User: The target is a desulfoferrodoxin ferrous iron-binding domain-containing protein from Candidatus Portnoybacteria, possibly just one domain of it.

Target sequence: MLISFPENPEKLTAFEKMHIPAVWLLGSQIKVTVGEKPHLMMPNHFIEWIELYDGEECLARVELRPQQKAEFIVDIGGRVGYFKARALCSQHGLWQSGWR

Starting nanobody: QVQLQESGGGTVQPGGSLKLSCSAAPEGILSKLDMGWFRQAPGQEREFVAGIDRSGRATYYADSVKGRFTISRDNAMNAVYLQMNSVKAEDTAVYYCAADNKGYVSLSRSDYKYWGQGTQVTVSS

Predicted starting complex, target first:
């Protein structure tokens, strides 16, 4: 499955803003939203799952359902790493964030 | 074979609190399992309430319970808990604990292989 990423990382389109996961470091937690503009969560068009990575290690994953928010919170404690997120859209495929 | 048993259900007044427990057998098994709480009110589908992965790092709460319910696990006690605070009439349901070994939290009922028999929670004045 091919990973989609922005044509211009400094200027995301509206489509990219709804699909590229946004990663927020909030003290001991990481919050991931898909995306910085909320994605639809309808039965035929929704974010199926979100994964959080530290480097190449998948720290956590959530399998989502329609009508729940496309977001994910992971307690990382005092962990220091290179974080990124991936999300699968049922209609528009796999999207990945930048590193945080 | 994994067995799950809920306890702690009962009648509670609106605004009150209740703690549900899910005990597992065989001993030590919950450290290898991802856990969820689901609930079912009469005439409704069984719906996701809260989930926690085997590491305890990842949790997810349904919007209807966010801020009021807390899922936690104690692998030494081979148990998972659901702390229910500020309960509402809409929380009246049979609550089920469920488990799977896929390594992640899932909101989908179909991803869970093991289920308890359920415990009734009734919110009434």
């Amino acid at each position: 499955m091919l990973i989609s990423f922005p044509e211009n990382p400094e200027k995301l389109t509206a489509f990219e803003k709804m699909h590229i996961p946004a990663v927020w470091l909030l003290g001991s937690q990481i919050k991931v939203t898909v995306g910085e503009k909320p994605h639809l969560m309808m039965p035929n068009h929704f974010i199926e799952w979100i994964e959080l990575y530290d480097g190449e290690e998948c720290l956590a994953r959530v399998e989502l359902r329609p009508q729940q928010k496309a977001e994910f919170i992971v307690d990382i404690g005092g962990r220091v790493g290179y974080f990124k997120a991936r999300a699968l859209c049922s209609q528009h495929g796999l999207w990945q964030s930048g590193w945080r | 074979q994994v067995q799950l048993q809920e306890s702690g259900g009962g009648t509670v007044q609106p605004g009150g609190s209740l703690k549900l427990s899910c005990s597992a057998a065989p001993e030590g098994i919950l450290s290898k399992l991802d856990m969820g709480w689901f609930r079912q009110a009469p005439g409704q589908e069984r719906e996701f309430v809260a989930g926690i992965d085997r590491s305890g790092r990842a949790t997810y709460y349904a919007d209807s319970v966010k801020g009021r319910f807390t899922i936690s696990r104690d692998n030494a006690m081979n148990a998972v808990y659901l702390q229910m605070n500020s309960v509402k009439a809409e929380d009246t349901a049979v609550y089920y604990c469920a488990a799977d070994n896929k390594g992640y939290v899932s909101l989908s009922r179909s991803d869970y292989k093991y289920w308890g028999q359920g415990t009734q929670v009734t919110v009434s004045s």

Where does the nanobody sit?

Advisor: Its CDR2 and CDR3 loops and some framework meet the target's strands Leu59–Leu64 and Glu71–Asp75 and the loop between them. Numbering is sequential along each chain, without an antibody scheme. All structures and binding outcomes here are predictions from modelled interfaces, not measurements.

User: How does a candidate with Val105→Ile, Ser106→Gly and Asp111→Gly in CDR3 fare?

Advisor: Val105 forms backbone hydrogen bonds with target Arg61 and Glu63 and touches Val62. Ser106 rests against that glutamate, and Asp111 puts a like charge near it. The candidate ranks far worse, with no reliable pose. The glycines may loosen the loop, but no mutation is isolated.

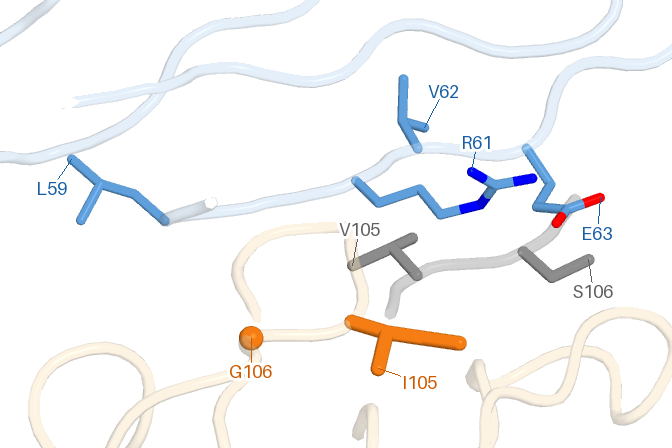
Val105→Ile and Ser106→Gly beside target Arg61, Val62 and Glu63, with old side chains gray, new ones orange and target residues blue. Here and below, any dashes link polar atoms that lie close in one sampled model; the text counts only contacts that most of the models share.

User: What about Asp53→Phe in CDR2?

Advisor: Asp53 only grazes target Leu59 and Ala60. The mutation underperforms badly in silico and leaves the placement uncertain. A bulky ring may suit this spot poorly.

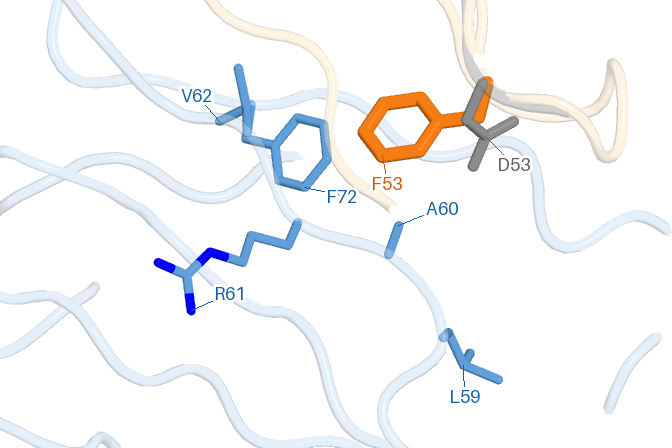
Asp53→Phe overlaid on the baseline pose, near target Leu59 and Ala60.

User: And Arg57→Trp?

Advisor: Arg57, in CDR2, bonds backbone to backbone with target Asp75 and lies near the likewise positive Arg79. This ranks far worse, without a dependable pose. Any relief from repulsion is perhaps outweighed by fitting a rigid ring beside Asp75.

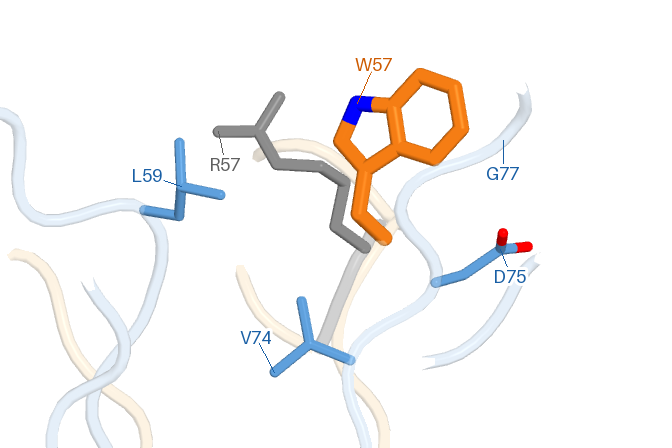
Arg57→Trp overlaid on the baseline pose, near target Val74 and Asp75.

User: What does Asp100→Ser do?

Advisor: Asp100, in CDR3, has no stable contact with the target. The modelled interface improves, and this becomes the baseline. Serine makes no steady contact either, and binder Ser108 loses its packing against target Arg65, so contacts don't explain the gain.

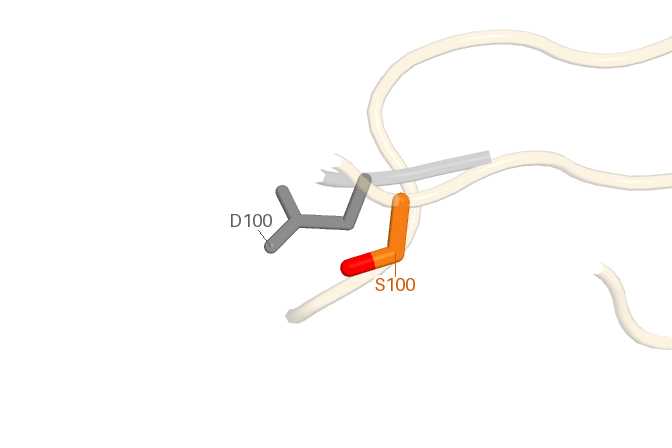
Asp100→Ser, with no target residue close enough to draw.

User: Suppose Arg57→Lys, Thr59→Ala and Ser108→Thr come together?

Advisor: Arg57 now also leans on target Asp75. Thr59 brushes target Phe72 and Ile73, and Ser108 skims Arg65. The candidate ranks far below the baseline and has no convincing pose. These modest changes cannot be judged separately.

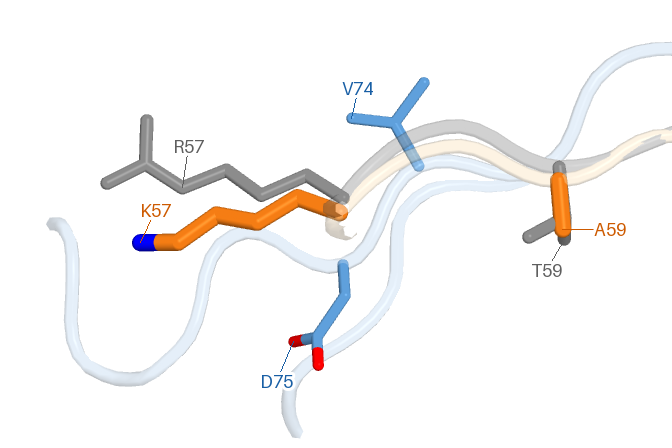
Arg57→Lys and Thr59→Ala overlaid on the baseline pose, near target Val74 and Asp75.

User: How about Val105→Pro?

Advisor: Val105 pairs its backbone with target Arg61 and Glu63, like a neighbouring strand in a sheet. The modelled interface deteriorates sharply, and no clear pose emerges. Proline lacks a backbone NH, so it probably breaks that pairing.

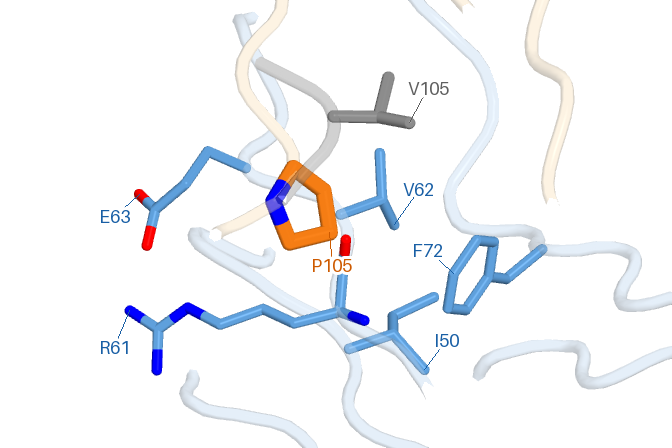
Val105→Pro overlaid on the baseline pose, beside target Arg61, Val62 and Glu63.

User: What happens with Asp111→Arg?

Advisor: In this baseline Asp111 makes no lasting target contact. The candidate outperforms it in silico and takes its place. Arg111 packs against target Glu63 and forms a salt bridge with it, while binder Ser106 gains a hydrogen bond to the same residue. Complementing that negative charge is the likely benefit.

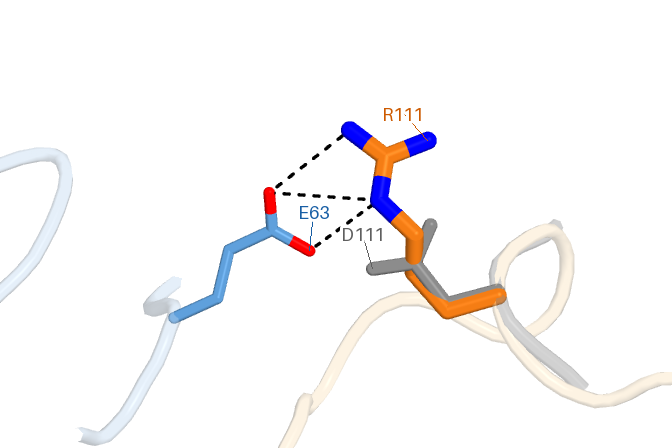
Asp111→Arg beside target Glu63.

User: And Ser108→Tyr?

Advisor: Ser108 is back against target Arg65 here. The mutation ranks far worse, with no trustworthy pose. The loop as it stands may not accommodate the ring, though no contacts are available to show why.

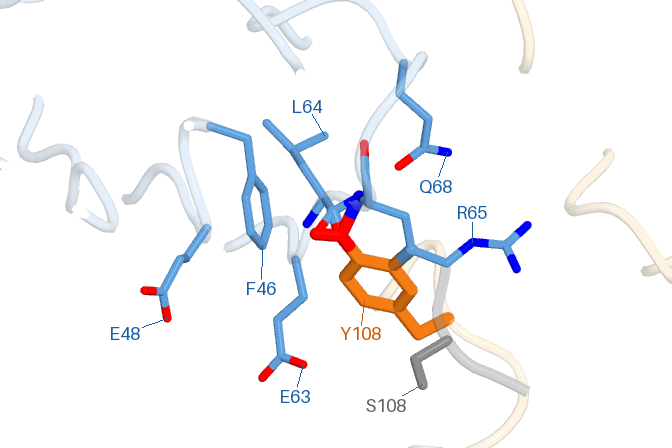
Ser108→Tyr near target Glu63, Leu64 and Arg65.

User: What if Val105→Ile, Ser108→Tyr and Ser110→Glu are combined?

Advisor: Val105 pairs with the target strand and touches Val62, Ser108 meets target Arg65, and Ser110 has no steady partner. This ranks better, and all three mutations enter the baseline.

Ile105 keeps valine's contacts, and Glu110 remains unpartnered. Tyr108 lies across target Glu63, Leu64 and Arg65 and hydrogen-bonds to the Leu64 backbone. Binder Tyr60 loses its packing on target Gln68, and Arg111 keeps only its salt bridge to Glu63. Since the tyrosine alone ranks far worse, its fit seems to depend on one or both companions.

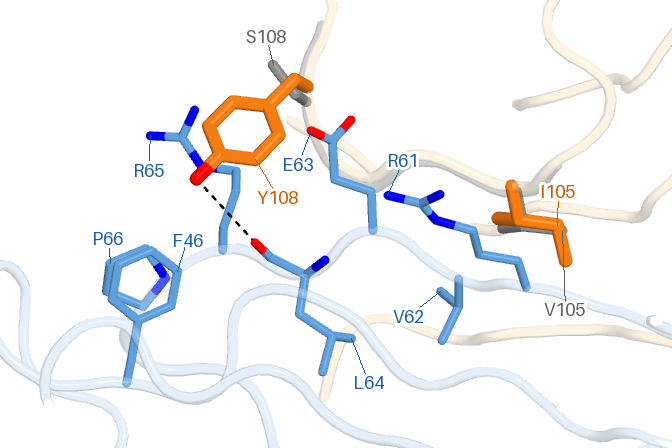
Val105→Ile and Ser108→Tyr along target Arg61 through Arg65.

User: What comes of Tyr60→Met?

Advisor: Tyr60, in CDR2, covers target Val62 and Leu64 and hydrogen-bonds to the Lys69 backbone. Methionine underperforms by a wide margin, leaving the pose unresolved. It is hydrophobic but has neither the flat ring nor the hydroxyl, which probably both matter.

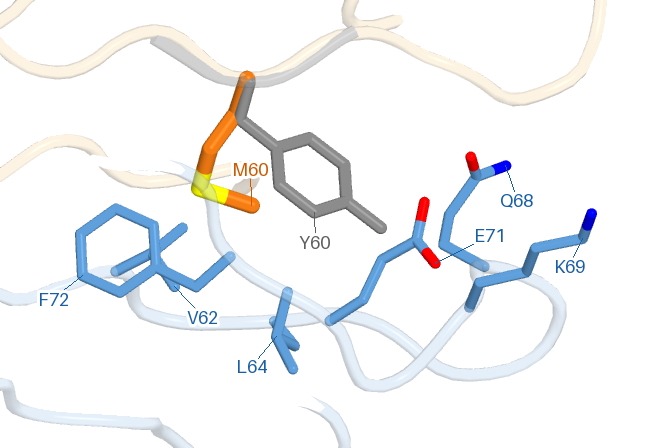
Tyr60→Met overlaid on the baseline pose, near target Val62, Leu64 and Lys69.

User: And Tyr104→Phe with Ile105→Thr and Leu107→Val?

Advisor: Tyr104 rests on target Arg61 and Glu63, and Ile105 pairs with their backbone while touching Val62. Leu107 bonds to the target's Glu63 backbone and contacts Leu64, Arg65 and Gln68. The candidate ranks far worse and finds no reliable pose. Trimming three interface side chains may cost too much packing, though each one's share is unknown.

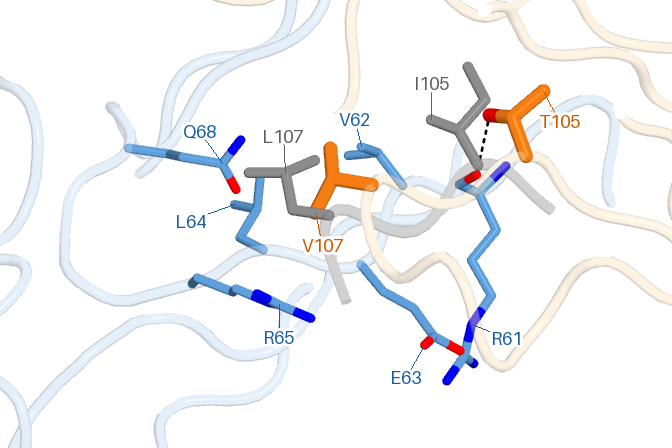
Leu107→Val and Ile105→Thr near target Val62, Glu63 and Leu64.

User: How does Arg111→Lys compare?

Advisor: Arg111 holds the salt bridge to target Glu63. The ranking is essentially unchanged, and the baseline keeps arginine. Lysine makes the same bridge, suggesting that positive charge matters more than the exact side chain.

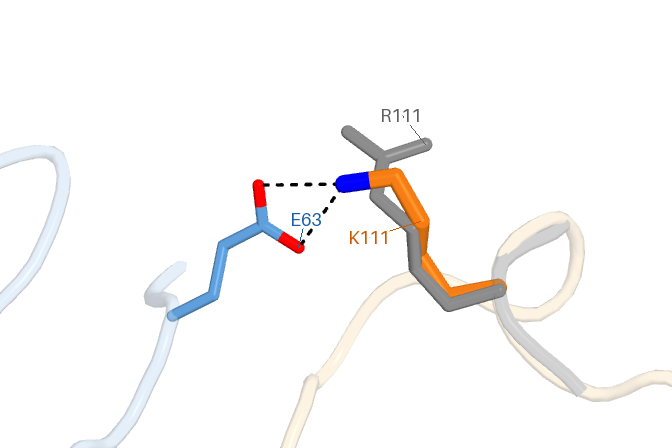
Arg111→Lys beside target Glu63.

User: What about Ala58→Thr?

Advisor: Ala58, in CDR2, sits against target Phe72. The modelled interface deteriorates greatly. Threonine keeps that contact and reaches target Ala60, but binder Leu107 comes off target Leu64. The branched side chain may act as a wedge in a tight space.

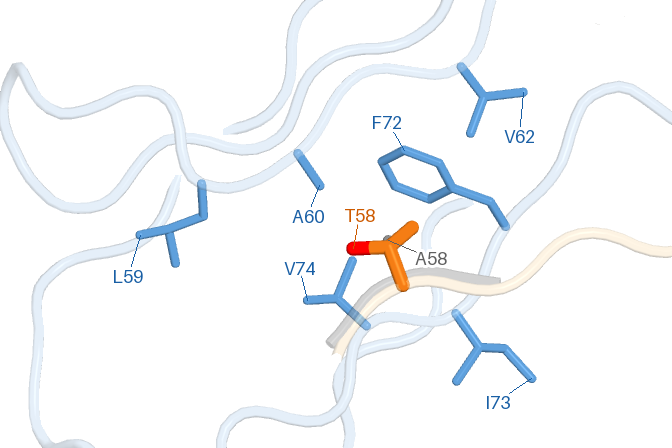
Ala58→Thr near target Ala60 and Phe72.

User: And Thr59→Val, Tyr60→Thr and Ile105→His together?

Advisor: Thr59 grazes target Phe72 and Ile73. Tyr60 covers target Val62 and Leu64 and bonds to Lys69, while Ile105 pairs with the strand and also touches Val62. This ranks far worse, with no settled pose. Losing hydrophobic cover over Val62 is a plausible cause, but it isn't isolated.

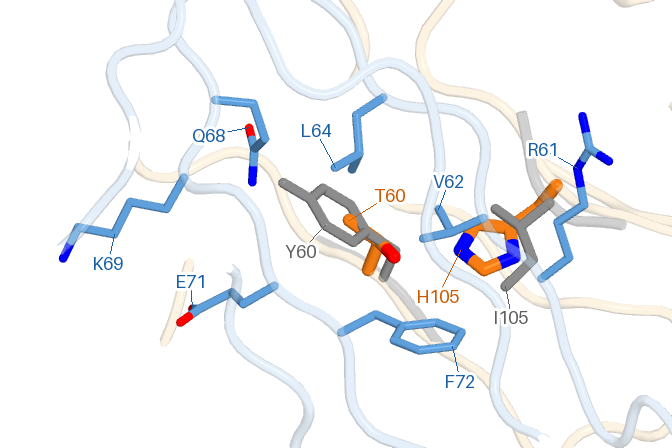
Tyr60→Thr and Ile105→His around target Val62, Leu64 and Lys69.

User: What do Thr59→Met, Tyr104→Arg and Arg111→His give?

Advisor: Thr59 lightly meets target Phe72 and Ile73, Tyr104 lies on Arg61 and Glu63, and Arg111 bridges to that glutamate. The candidate underperforms heavily in silico, and the pose shifts.

Met59 gains a backbone bond with target Ile73. Arg104 keeps tyrosine's packing partners and bridges to target Glu63, while His111 only hydrogen-bonds to it. Binder Ser106 loses its hydrogen bond to Glu63, and Tyr108 its packing there. The new bonds apparently cannot offset the disturbed arrangement.

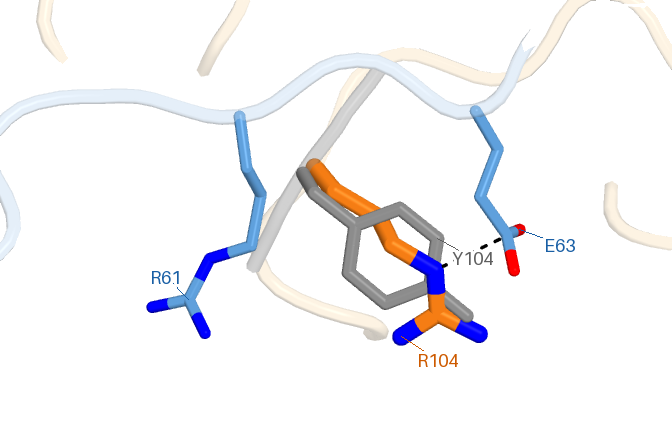
Tyr104→Arg beside target Arg61 and Glu63.

User: How does Asp53→Phe do on the present baseline?

Advisor: Asp53 still just brushes target Leu59 and Ala60. The mutation ranks worse, though less severely than before. Phe53 packs against target Ala60, and binder Arg57 gains a hydrogen bond to the target's Asp75 backbone. Those additions don't explain the decline.

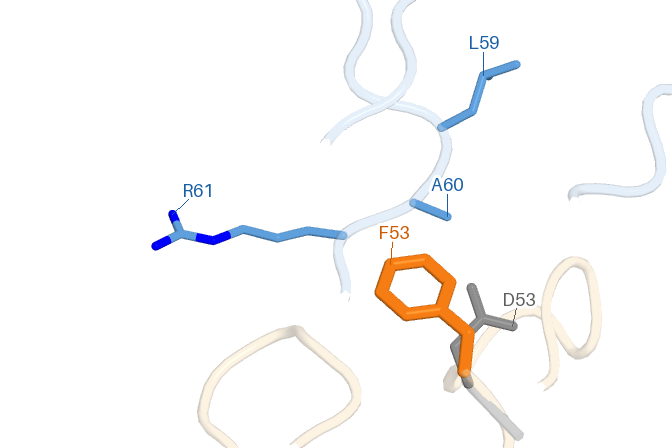
Asp53→Phe near target Leu59, Ala60 and Arg61.

User: And Ser106→Asp?

Advisor: Ser106 touches target Glu63 and hydrogen-bonds to it. The modelled interface deteriorates steeply. Aspartate still touches the glutamate but trades the bond for a like charge, and binder Tyr108 loses its Glu63 packing and its bond to target Leu64. Repulsion probably unsettles the loop.

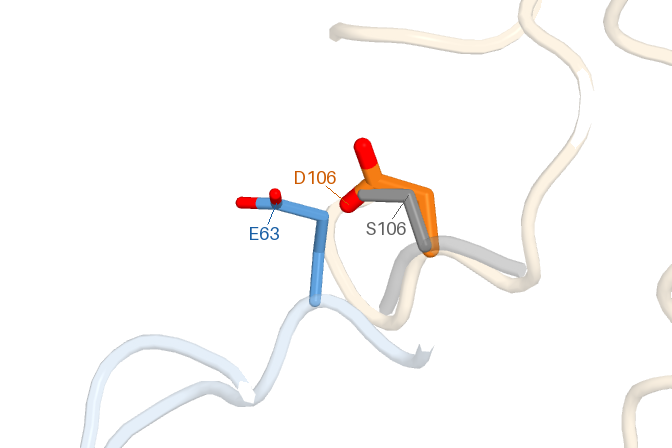
Ser106→Asp beside target Glu63.

User: Which design is best overall?

Advisor: The one carrying Asp100→Ser, Val105→Ile, Ser108→Tyr, Ser110→Glu and Asp111→Arg. It ranks far better than the start, with a confidently predicted interface.

Final nanobody: QVQLQESGGGTVQPGGSLKLSCSAAPEGILSKLDMGWFRQAPGQEREFVAGIDRSGRATYYADSVKGRFTISRDNAMNAVYLQMNSVKAEDTAVYYCAASNKGYISLYRERYKYWGQGTQVTVSS

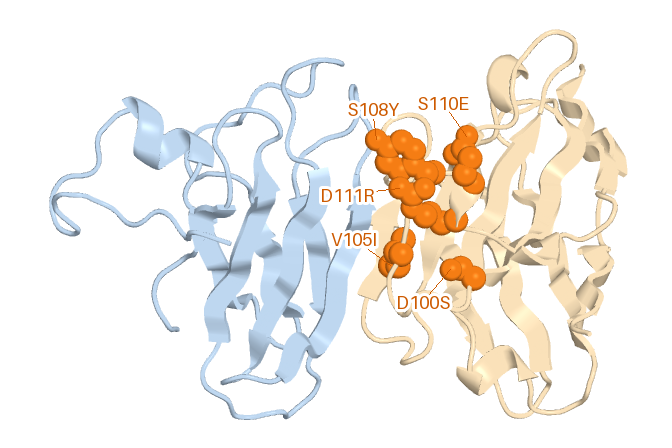
The whole final complex, with the target pale blue, the binder pale orange and side chains that differ from the start as orange spheres.

User: What does this target want from a binder?

Advisor: The predictions favor a CDR3 whose backbone pairs with target Arg61 and Glu63, with valine or isoleucine at binder position 105, flanked by Tyr104 and Leu107. Target Glu63 suits a small hydrogen-bond donor at binder position 106 and arginine or lysine at 111. Binder Tyr108 extends the packing, but is favored only in combination, and serine is preferred to aspartate at 100 for reasons unclear.

In CDR2, they favor keeping Tyr60 over target Val62 and Leu64, a small Ala58 against target Phe72, and Arg57 beside target Asp75. In the framework, left unvaried, binder Asp63 meets target Gln68 and Lys69, and binder Lys66 bridges to target Glu71.

They disfavor proline in the paired strand, negative charge beside target Glu63, removing binder Tyr60's ring, and added bulk at binder positions 53, 57 and 58, even where it creates new contacts.